# Shaping a minibinder against MraZ

An arginine projects from a helix of MraZ, a bacterial transcriptional regulator, and meets two helices of a 93-residue minibinder at once. Around it lie an exposed strand and several more positive side chains.

Target sequence: MLLGTLNRTIDDNGRLIVPSRFREDLGDEIVISVGLNENCLFLFSITEWKKFDEKVRTLPVSKKDAQAFVRWFLSSASHVQLDQQGRLLIPQALREWAGMERDVVIVGVSSRLEIWDKAKWEAFYKEAEYKFKEISEDLTSTGF

Starting binder: SLRLLQLQRQHDQVLNYFQDEYNKIMDAARKDRGNKEKYRQQFLALAGQAIRDLGAILKEMAKESPKAARLFRKQGEEHLKEKADTVADFVAQ

In silico complex, binder last:
Amino acid sequence: MLLGTLNRTIDDNGRLIVPSRFREDLGDEIVISVGLNENCLFLFSITEWKKFDEKVRTLPVSKKDAQAFVRWFLSSASHVQLDQQGRLLIPQALREWAGMERDVVIVGVSSRLEIWDKAKWEAFYKEAEYKFKEISEDLTSTGF
Amino acid sequence: SLRLLQLQRQHDQVLNYFQDEYNKIMDAARKDRGNKEKYRQQFLALAGQAIRDLGAILKEMAKESPKAARLFRKQGEEHLKEKADTVADFVAQ
């Protein structure tokens, strides 16, 4: 299970060291793709990619918009492998799409990793923290 | 367990602080190349504190899960070594 939030940097060649505790769960074959809403990239083990791909393919595709989304999302995905030092190359097109240059945050969200530009992550986290306080107060009032 | 998750988060926080402060040291060092030894000493102080803080957390983590402590120790050692090697290469230029 992939958990934790870790500050890292992308090197001059676009490579990122994957924290060693995640390498066992990811395995040697990794899929990188766009994230939803252009704020991050998704990083999957091949096993978790197959589960996610199956879910995406079973979306109701009665409309051209849904078919276009599936094509766009799947076409962004590529296989990457870790090198001997545990680094992976993030394709430049994906780095540009997610607005990341050097400082990134690696976020474990159980079934996958997400890679965020650090400034975008910090902005997202600050907004989520505010909303979490509201949700927590609501849950407390309902006896949770 | 909640205790193990808290210790893992504390370990992540120490490494994240180390990474952020390392970046500040190296950004300054690249702009002030005549003072490389000054920045090497700042890095050594930063790394020393990280080693002590991580060590204390790993001791408690080992009580909860020896496997988790080994994985987190390996992660921390690799991260610190990576940055130490980068500083050494920078100073040798």

All structures and outcomes here are computed predictions, not measurements. Each step makes one or more replacements in the template, meaning the best binder so far.

## Asp12→Asn

On helix 1, the binder's Asp12 forms a salt bridge with that arginine, target Arg21, and rests against target Leu6. Where does the Asp12→Asn variant land relative to the template? Below it in the prediction, so the template stays.

The variant cannot be placed reliably on the target. Asparagine keeps the shape but drops the charge, which suggests that the salt bridge matters.

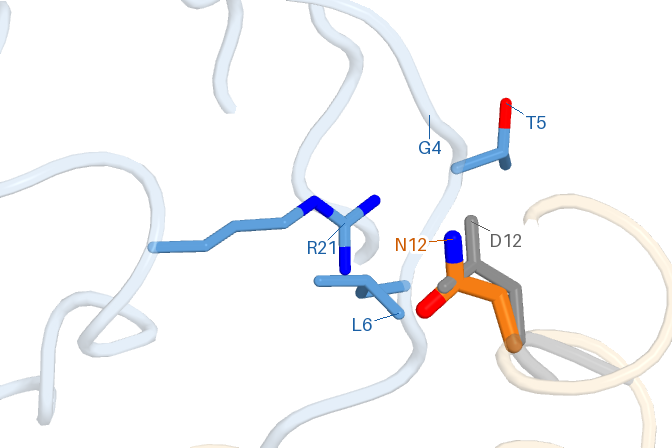
Asp12→Asn overlaid on the template's pose, with the old side chain gray, the new one orange and target residues, including Leu6 and Arg21, blue. Only one of the repeated predictions is pictured each time, with dashes for its possible hydrogen bonds; only those that persist from model to model count as bonds in the text.

## Asn16→His + Lys74→Asn

Binder Asn16 hydrogen-bonds to the backbone of target Thr5 and Asn7, while Lys74, on helix 3, grazes target Ser20. Should replacing both be considered a downgrade? Yes, a predicted downgrade, and neither is kept.

No dependable pose emerges. A histidine ring may fit the target strand less well than an amide, but the two effects cannot be separated.

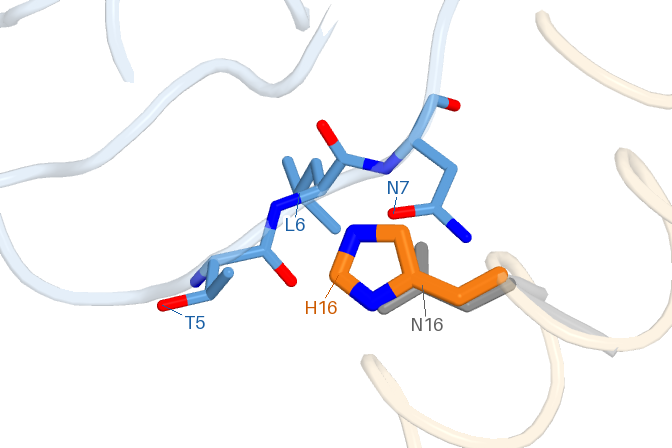
Asn16→His on the template's pose, beside target Thr5, Leu6 and Asn7.

## Asp12→Ser + Asn16→Gly

These binder residues hold target Arg21 and the target strand, respectively. Does the double variant show enhanced affinity? No, predicted affinity is diminished, and the template stands.

Its placement is uncertain. Serine has no charge, and glycine both lacks a side chain and tends to loosen helices, so either could be responsible.

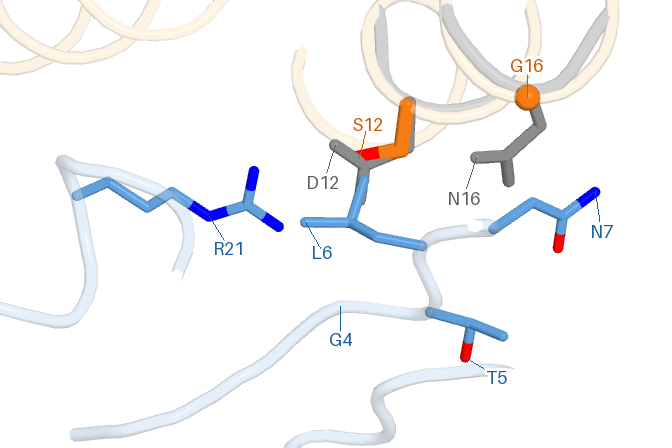
Asp12→Ser + Asn16→Gly on the template's pose, near target Thr5, Leu6, Asn7 and Arg21.

## Asp12→Tyr

An aromatic ring takes the place of the carboxylate beside target Leu6 and Arg21. With Asp12→Tyr, does binding go down? Yes, it is predicted to drop, so aspartate stays.

The new contacts are unresolved. Tyrosine, asparagine and serine differ in size but are all neutral, making lost charge the simplest shared explanation.

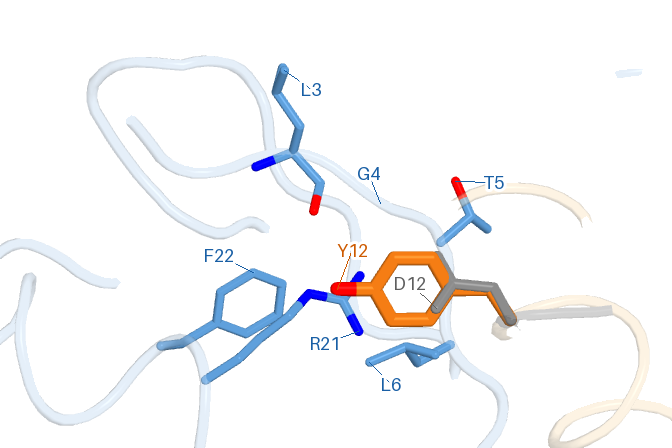
Asp12→Tyr on the template's pose, among target Leu3, Leu6, Arg21 and Phe22.

## Asp20→Ile

Farther along helix 1, Asp20 hydrogen-bonds to target Asn7 and pairs with the charge of target Lys118. Would the Asp20→Ile variant bind better or worse? Worse than the template, by prediction, and it is set aside.

No trustworthy arrangement is found, plausibly because a hydrocarbon side chain can make neither polar interaction.

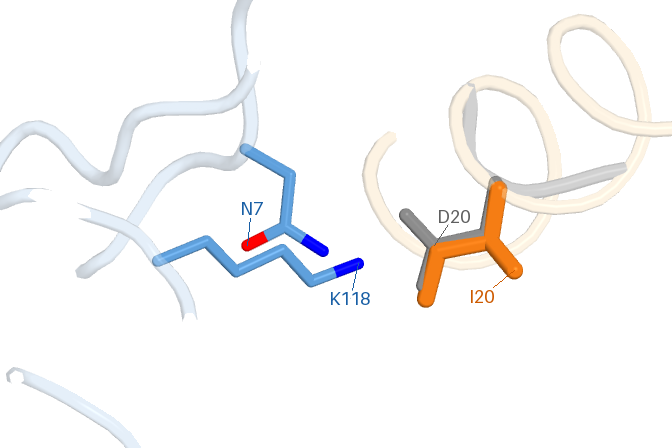
Asp20→Ile on the template's pose, with target Asn7 and Lys118.

## Asp20→Thr

Threonine puts a hydroxyl where the aspartate meets target Asn7 and Lys118. Does Asp20→Thr help or hurt? It hurts predicted binding and is not kept.

The pose is again unsettled. A short, neutral polar group seems a poor substitute for the carboxylate.

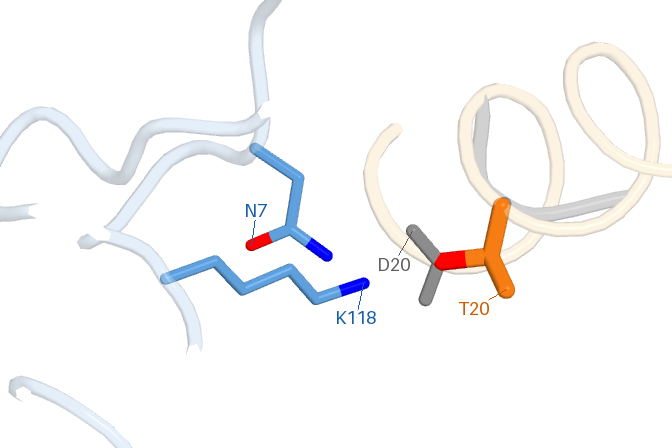
Asp20→Thr on the template's pose, with target Asn7 and Lys118.

## Asp20→Asn + Glu78→Lys

Binder Asp20 forms a salt bridge with target Lys118, as Glu78 on helix 3 does with target Arg23. Where does this double variant land? Below the template in the computed ranking, so both acids remain.

Its contacts cannot be read with confidence. One charge is erased and another reversed beside an arginine, and either change could be costly.

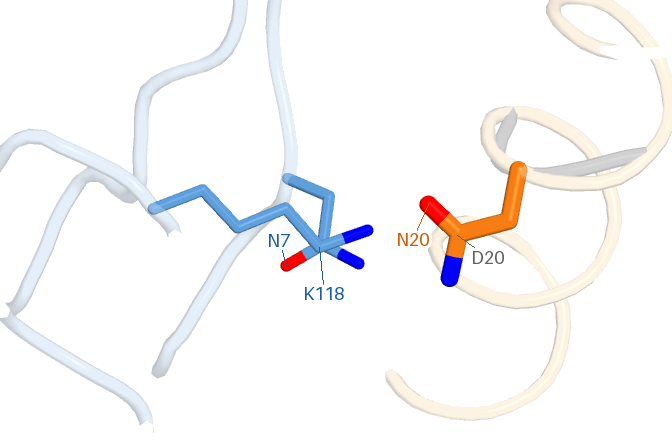
Asp20→Asn on the template's pose, facing target Asn7 and Lys118.

## Asn23→Val

Asn23, on the binder's helix 1, only brushes target Thr9 and Asp103. Should Asn23→Val be considered a downgrade? No, it is a large predicted upgrade, and this variant becomes the template.

Valine itself just skims target Thr9, Arg102 and Asp103, which does not explain so large a gain. Elsewhere, binder Gln19 now lies against target Arg8, and binder Leu71 against target Glu24. A small nonpolar side chain here may help both helices settle onto the target.

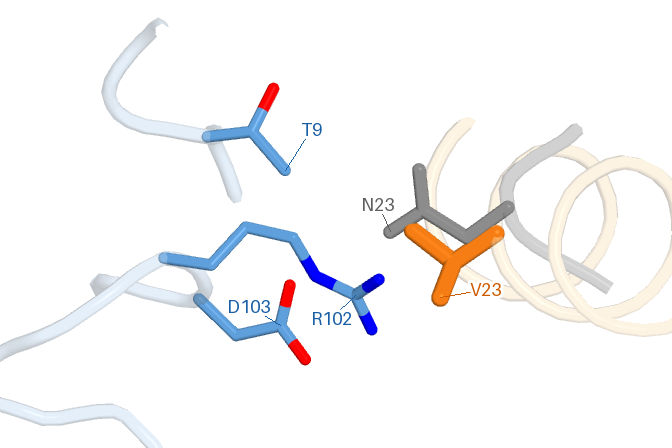
Asn23→Val near target Thr9, Arg102 and Asp103.

## His79→Tyr

On helix 3, His79 leans on target Arg8 and hydrogen-bonds to it. Does His79→Tyr show enhanced affinity? No, predicted affinity is comparable, and histidine stays.

Tyrosine keeps the packing without the hydrogen bond, suggesting that a ring against the arginine is enough.

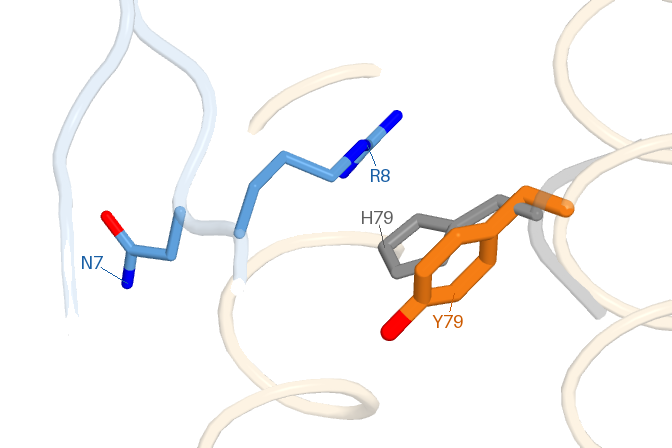
His79→Tyr beside target Asn7 and Arg8.

## Asp20→Glu

This replacement lengthens by one carbon the acid that contacts target Asn7 and Lys118. With Asp20→Glu, does binding go down? Yes, predicted binding drops sharply, and the template is unchanged.

No convincing pose results. Since the charge is preserved, the position of the carboxylate probably matters too.

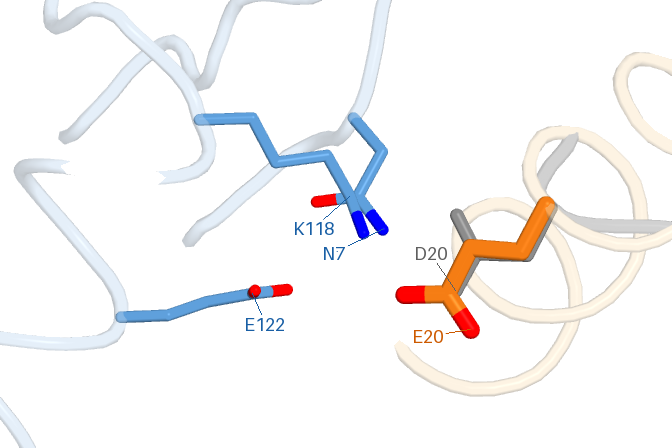
Asp20→Glu on the template's pose, near target Asn7, Lys118 and Glu122.

## Asp20→Asn

Here the only change is a neutral amide in place of the acid facing target Asn7 and Lys118. Would this variant bind better or worse? Far worse, as computed, so aspartate is retained.

Asparagine hydrogen-bonds to both partners, but the salt bridge is gone, the binder shifts, and its Leu71 leaves target Glu24. Together with the glutamate result, this implies a need for both charge and short reach.

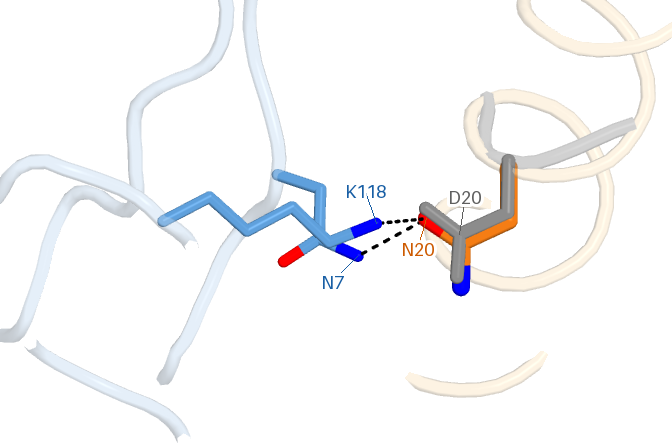
Asp20→Asn with target Asn7 and Lys118.

## Asp20→Ala + Leu71→Val

Binder Asp20 engages target Asn7 and Lys118, while Leu71 on helix 3 sits against target Glu24. Does shortening both help or hurt? It hurts greatly in the prediction, and neither replacement is kept.

The binder has no well-defined placement. Losing Asp20 could be enough, so the effect of valine remains unknown.

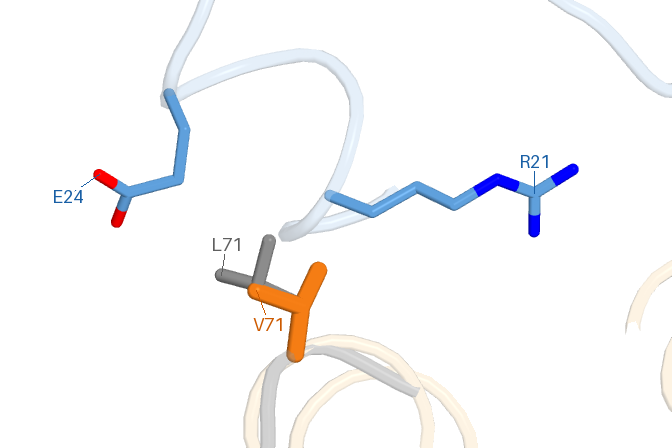
Leu71→Val on the template's pose, near target Arg21 and Glu24.

## Val23→Thr + Val87→Ile

Binder Val23 lightly touches target Thr9, Arg102 and Asp103, while Val87 on helix 3 has no lasting target contact. Where does this pair of replacements land? Far below the template, by prediction, so both valines stay.

The pose is too uncertain to interpret. Threonine resembles valine but is polar, which would fit a nonpolar preference at position 23, although Ile87 could instead disturb the binder's own packing.

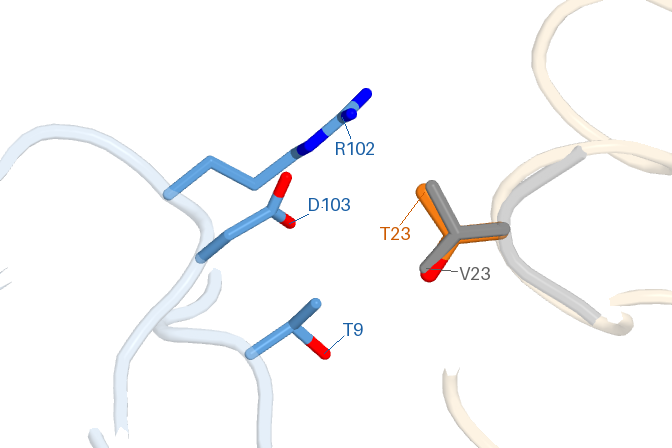
Val23→Thr on the template's pose, near target Thr9, Arg102 and Asp103.

## Gln75→Ser

Gln75 on helix 3 lies against target Pro19 and Arg21, hydrogen-bonds to that arginine, and makes a backbone hydrogen bond to target Ser20. Is Gln75→Ser a downgrade? No, a predicted upgrade, and it joins the template.

Serine keeps the backbone bond and the packing against target Arg21, while binder Asp12 gains a hydrogen bond to the backbone of target Thr5. The smaller side chain may let helix 1 seat better, outweighing the contacts it gives up.

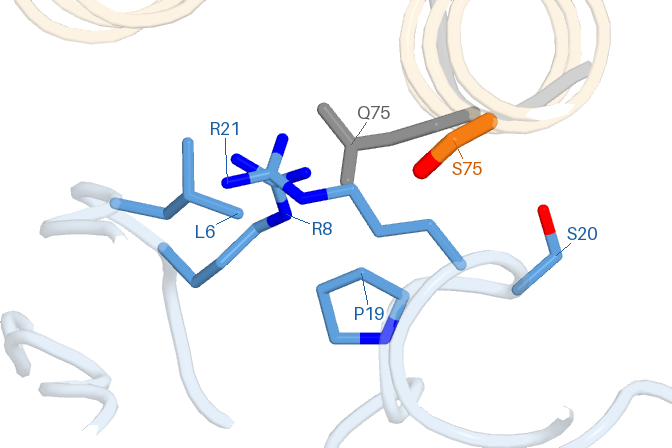
Gln75→Ser beside target Pro19, Ser20 and Arg21.

## Asp27→Gln + Lys83→Arg

Asp27 on helix 1 forms a salt bridge with target Arg102, and Lys83 on helix 3 hydrogen-bonds to target Thr9. Does replacing both enhance affinity? No, expected affinity is greatly diminished, and the template stands.

Gln27 finds no stable partner, and Arg83 scarcely reaches target Thr9. Binder Gln19 and Ser75 also lose their packing against target Arg8 and Arg21, respectively. The broken salt bridge is a plausible cause, though this step alone cannot show it.

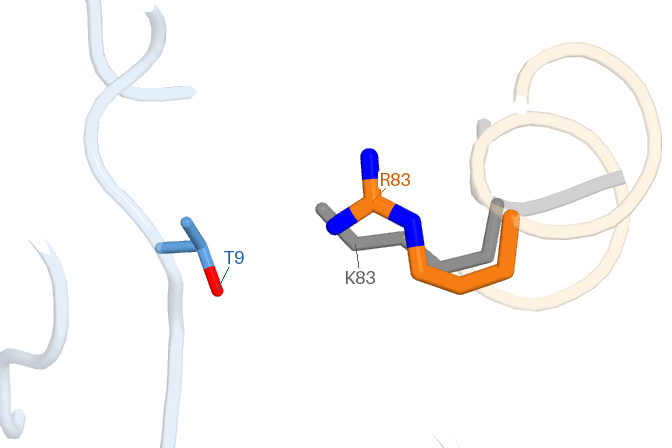
Lys83→Arg with target Thr9.

## Leu15→Glu + Lys31→Ala

Neither of these helix 1 residues touches the target consistently. With Leu15→Glu + Lys31→Ala, does binding go down? No, it is predicted to go up, and both replacements enter the template.

Glu15 forms salt bridges with target Arg8 and Arg21, while Ala31 makes no regular contact. The new charge pairs are the likelier explanation, but neither replacement is tested alone.

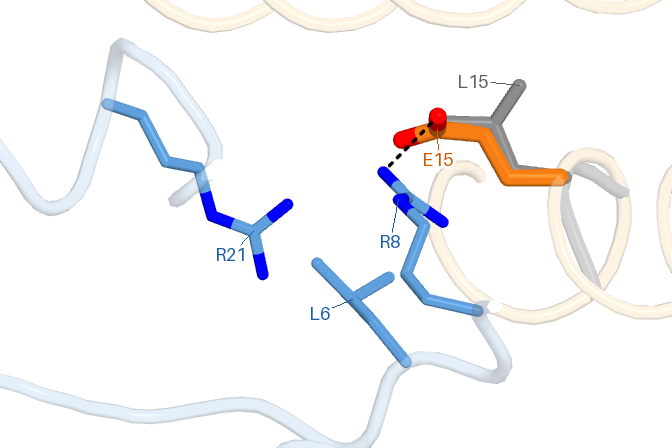
Leu15→Glu among target Leu6, Arg8 and Arg21.

## Lys83→Arg

Binder Lys83, hydrogen-bonded to target Thr9, is now replaced on its own. Would the arginine variant bind better or worse? Neither: it is predicted to bind about the same, and lysine stays.

Arginine keeps the hydrogen bond, and binder Glu15 gains contact with target Leu6. This tolerance points to Asp27→Gln as the source of the earlier loss, although the template has changed in between.

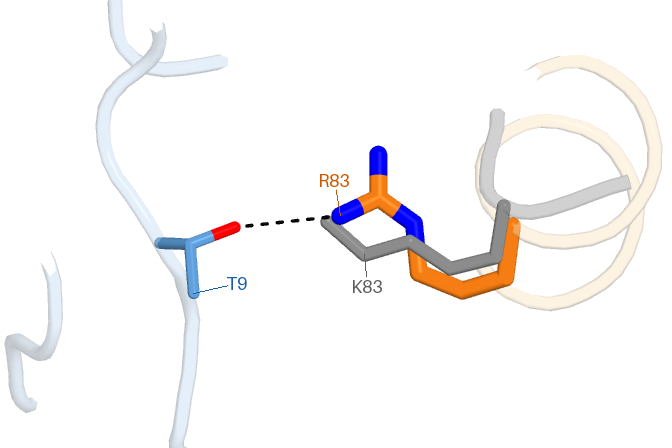
Lys83→Arg beside target Thr9.

## Glu60→Ala

Glu60 sits on the binder's helix 2, with no persistent target contact. Does Glu60→Ala help or hurt? Neither, in the prediction, and it is not carried forward.

Alanine also stays clear of the target, which probably explains the indifference.

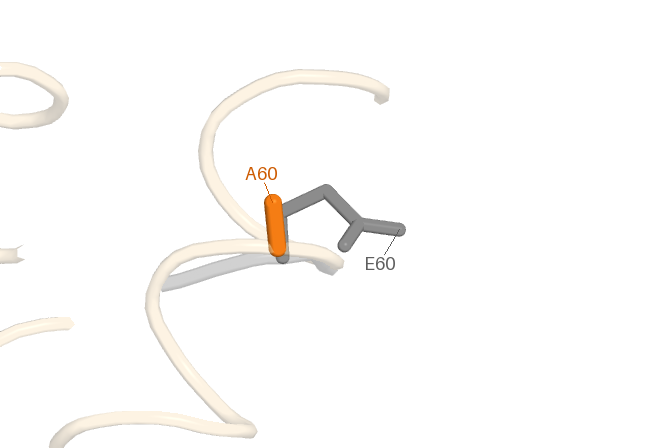
Glu60→Ala, with no target residue near enough to draw.

## Asn16→Ser

Binder Asn16 rests on target Leu6 and Asn7 and hydrogen-bonds to the backbone of target Thr5 and Asn7. Where does Asn16→Ser land? Below the template, as modelled, so asparagine remains.

Serine holds only target Asn7. Binder Glu15 gains contact with target Leu6, but Lys74 parts from target Ser20, and binder His79 and Lys83 lose their hydrogen bonds to target Arg8 and Thr9. Asparagine's two-point grip on the strand may help align the whole binder.

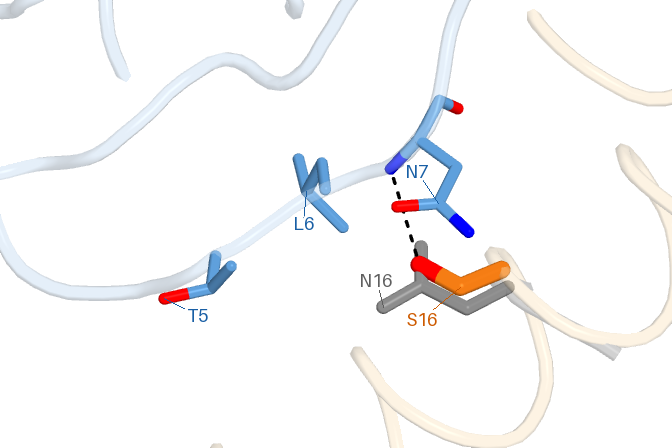
Asn16→Ser alongside target Thr5, Leu6 and Asn7.

## The resulting design

The best design carries Leu15→Glu + Asn23→Val + Lys31→Ala + Gln75→Ser. It ranks far above the start, with a confidently predicted interface.

Final binder: SLRLLQLQRQHDQVENYFQDEYVKIMDAARADRGNKEKYRQQFLALAGQAIRDLGAILKEMAKESPKAARLFRKSGEEHLKEKADTVADFVAQ

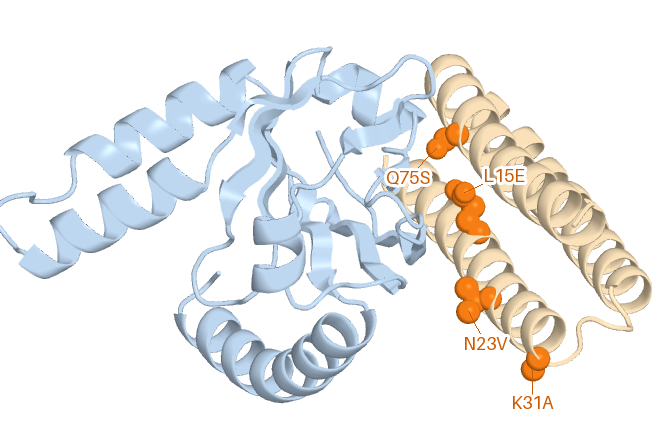
The final complex, with the target pale blue, the binder pale orange and side chains that differ from the start as orange spheres.

## What MraZ wants from a binder

The predictions favor an acidic face on helix 1 that matches the target's positive charges: Asp12 for target Arg21, Asp20 for target Lys118 and, on less direct evidence, Glu15 for target Arg8 and Arg21 and Asp27 for target Arg102. Among these acids, Asn16 supplies an amide for the target's strand backbone, and position 23 does best with nonpolar valine.

On helix 3, they favor serine over glutamine at 75, and accept histidine or tyrosine at 79 and lysine or arginine at 83. They argue against neutralizing the interface acids of helix 1, shortening Asn16 or putting a polar residue at 23. Above all, they favor leaving Asp20 alone, since even its closest relatives, glutamate and asparagine, are predicted to bind far worse.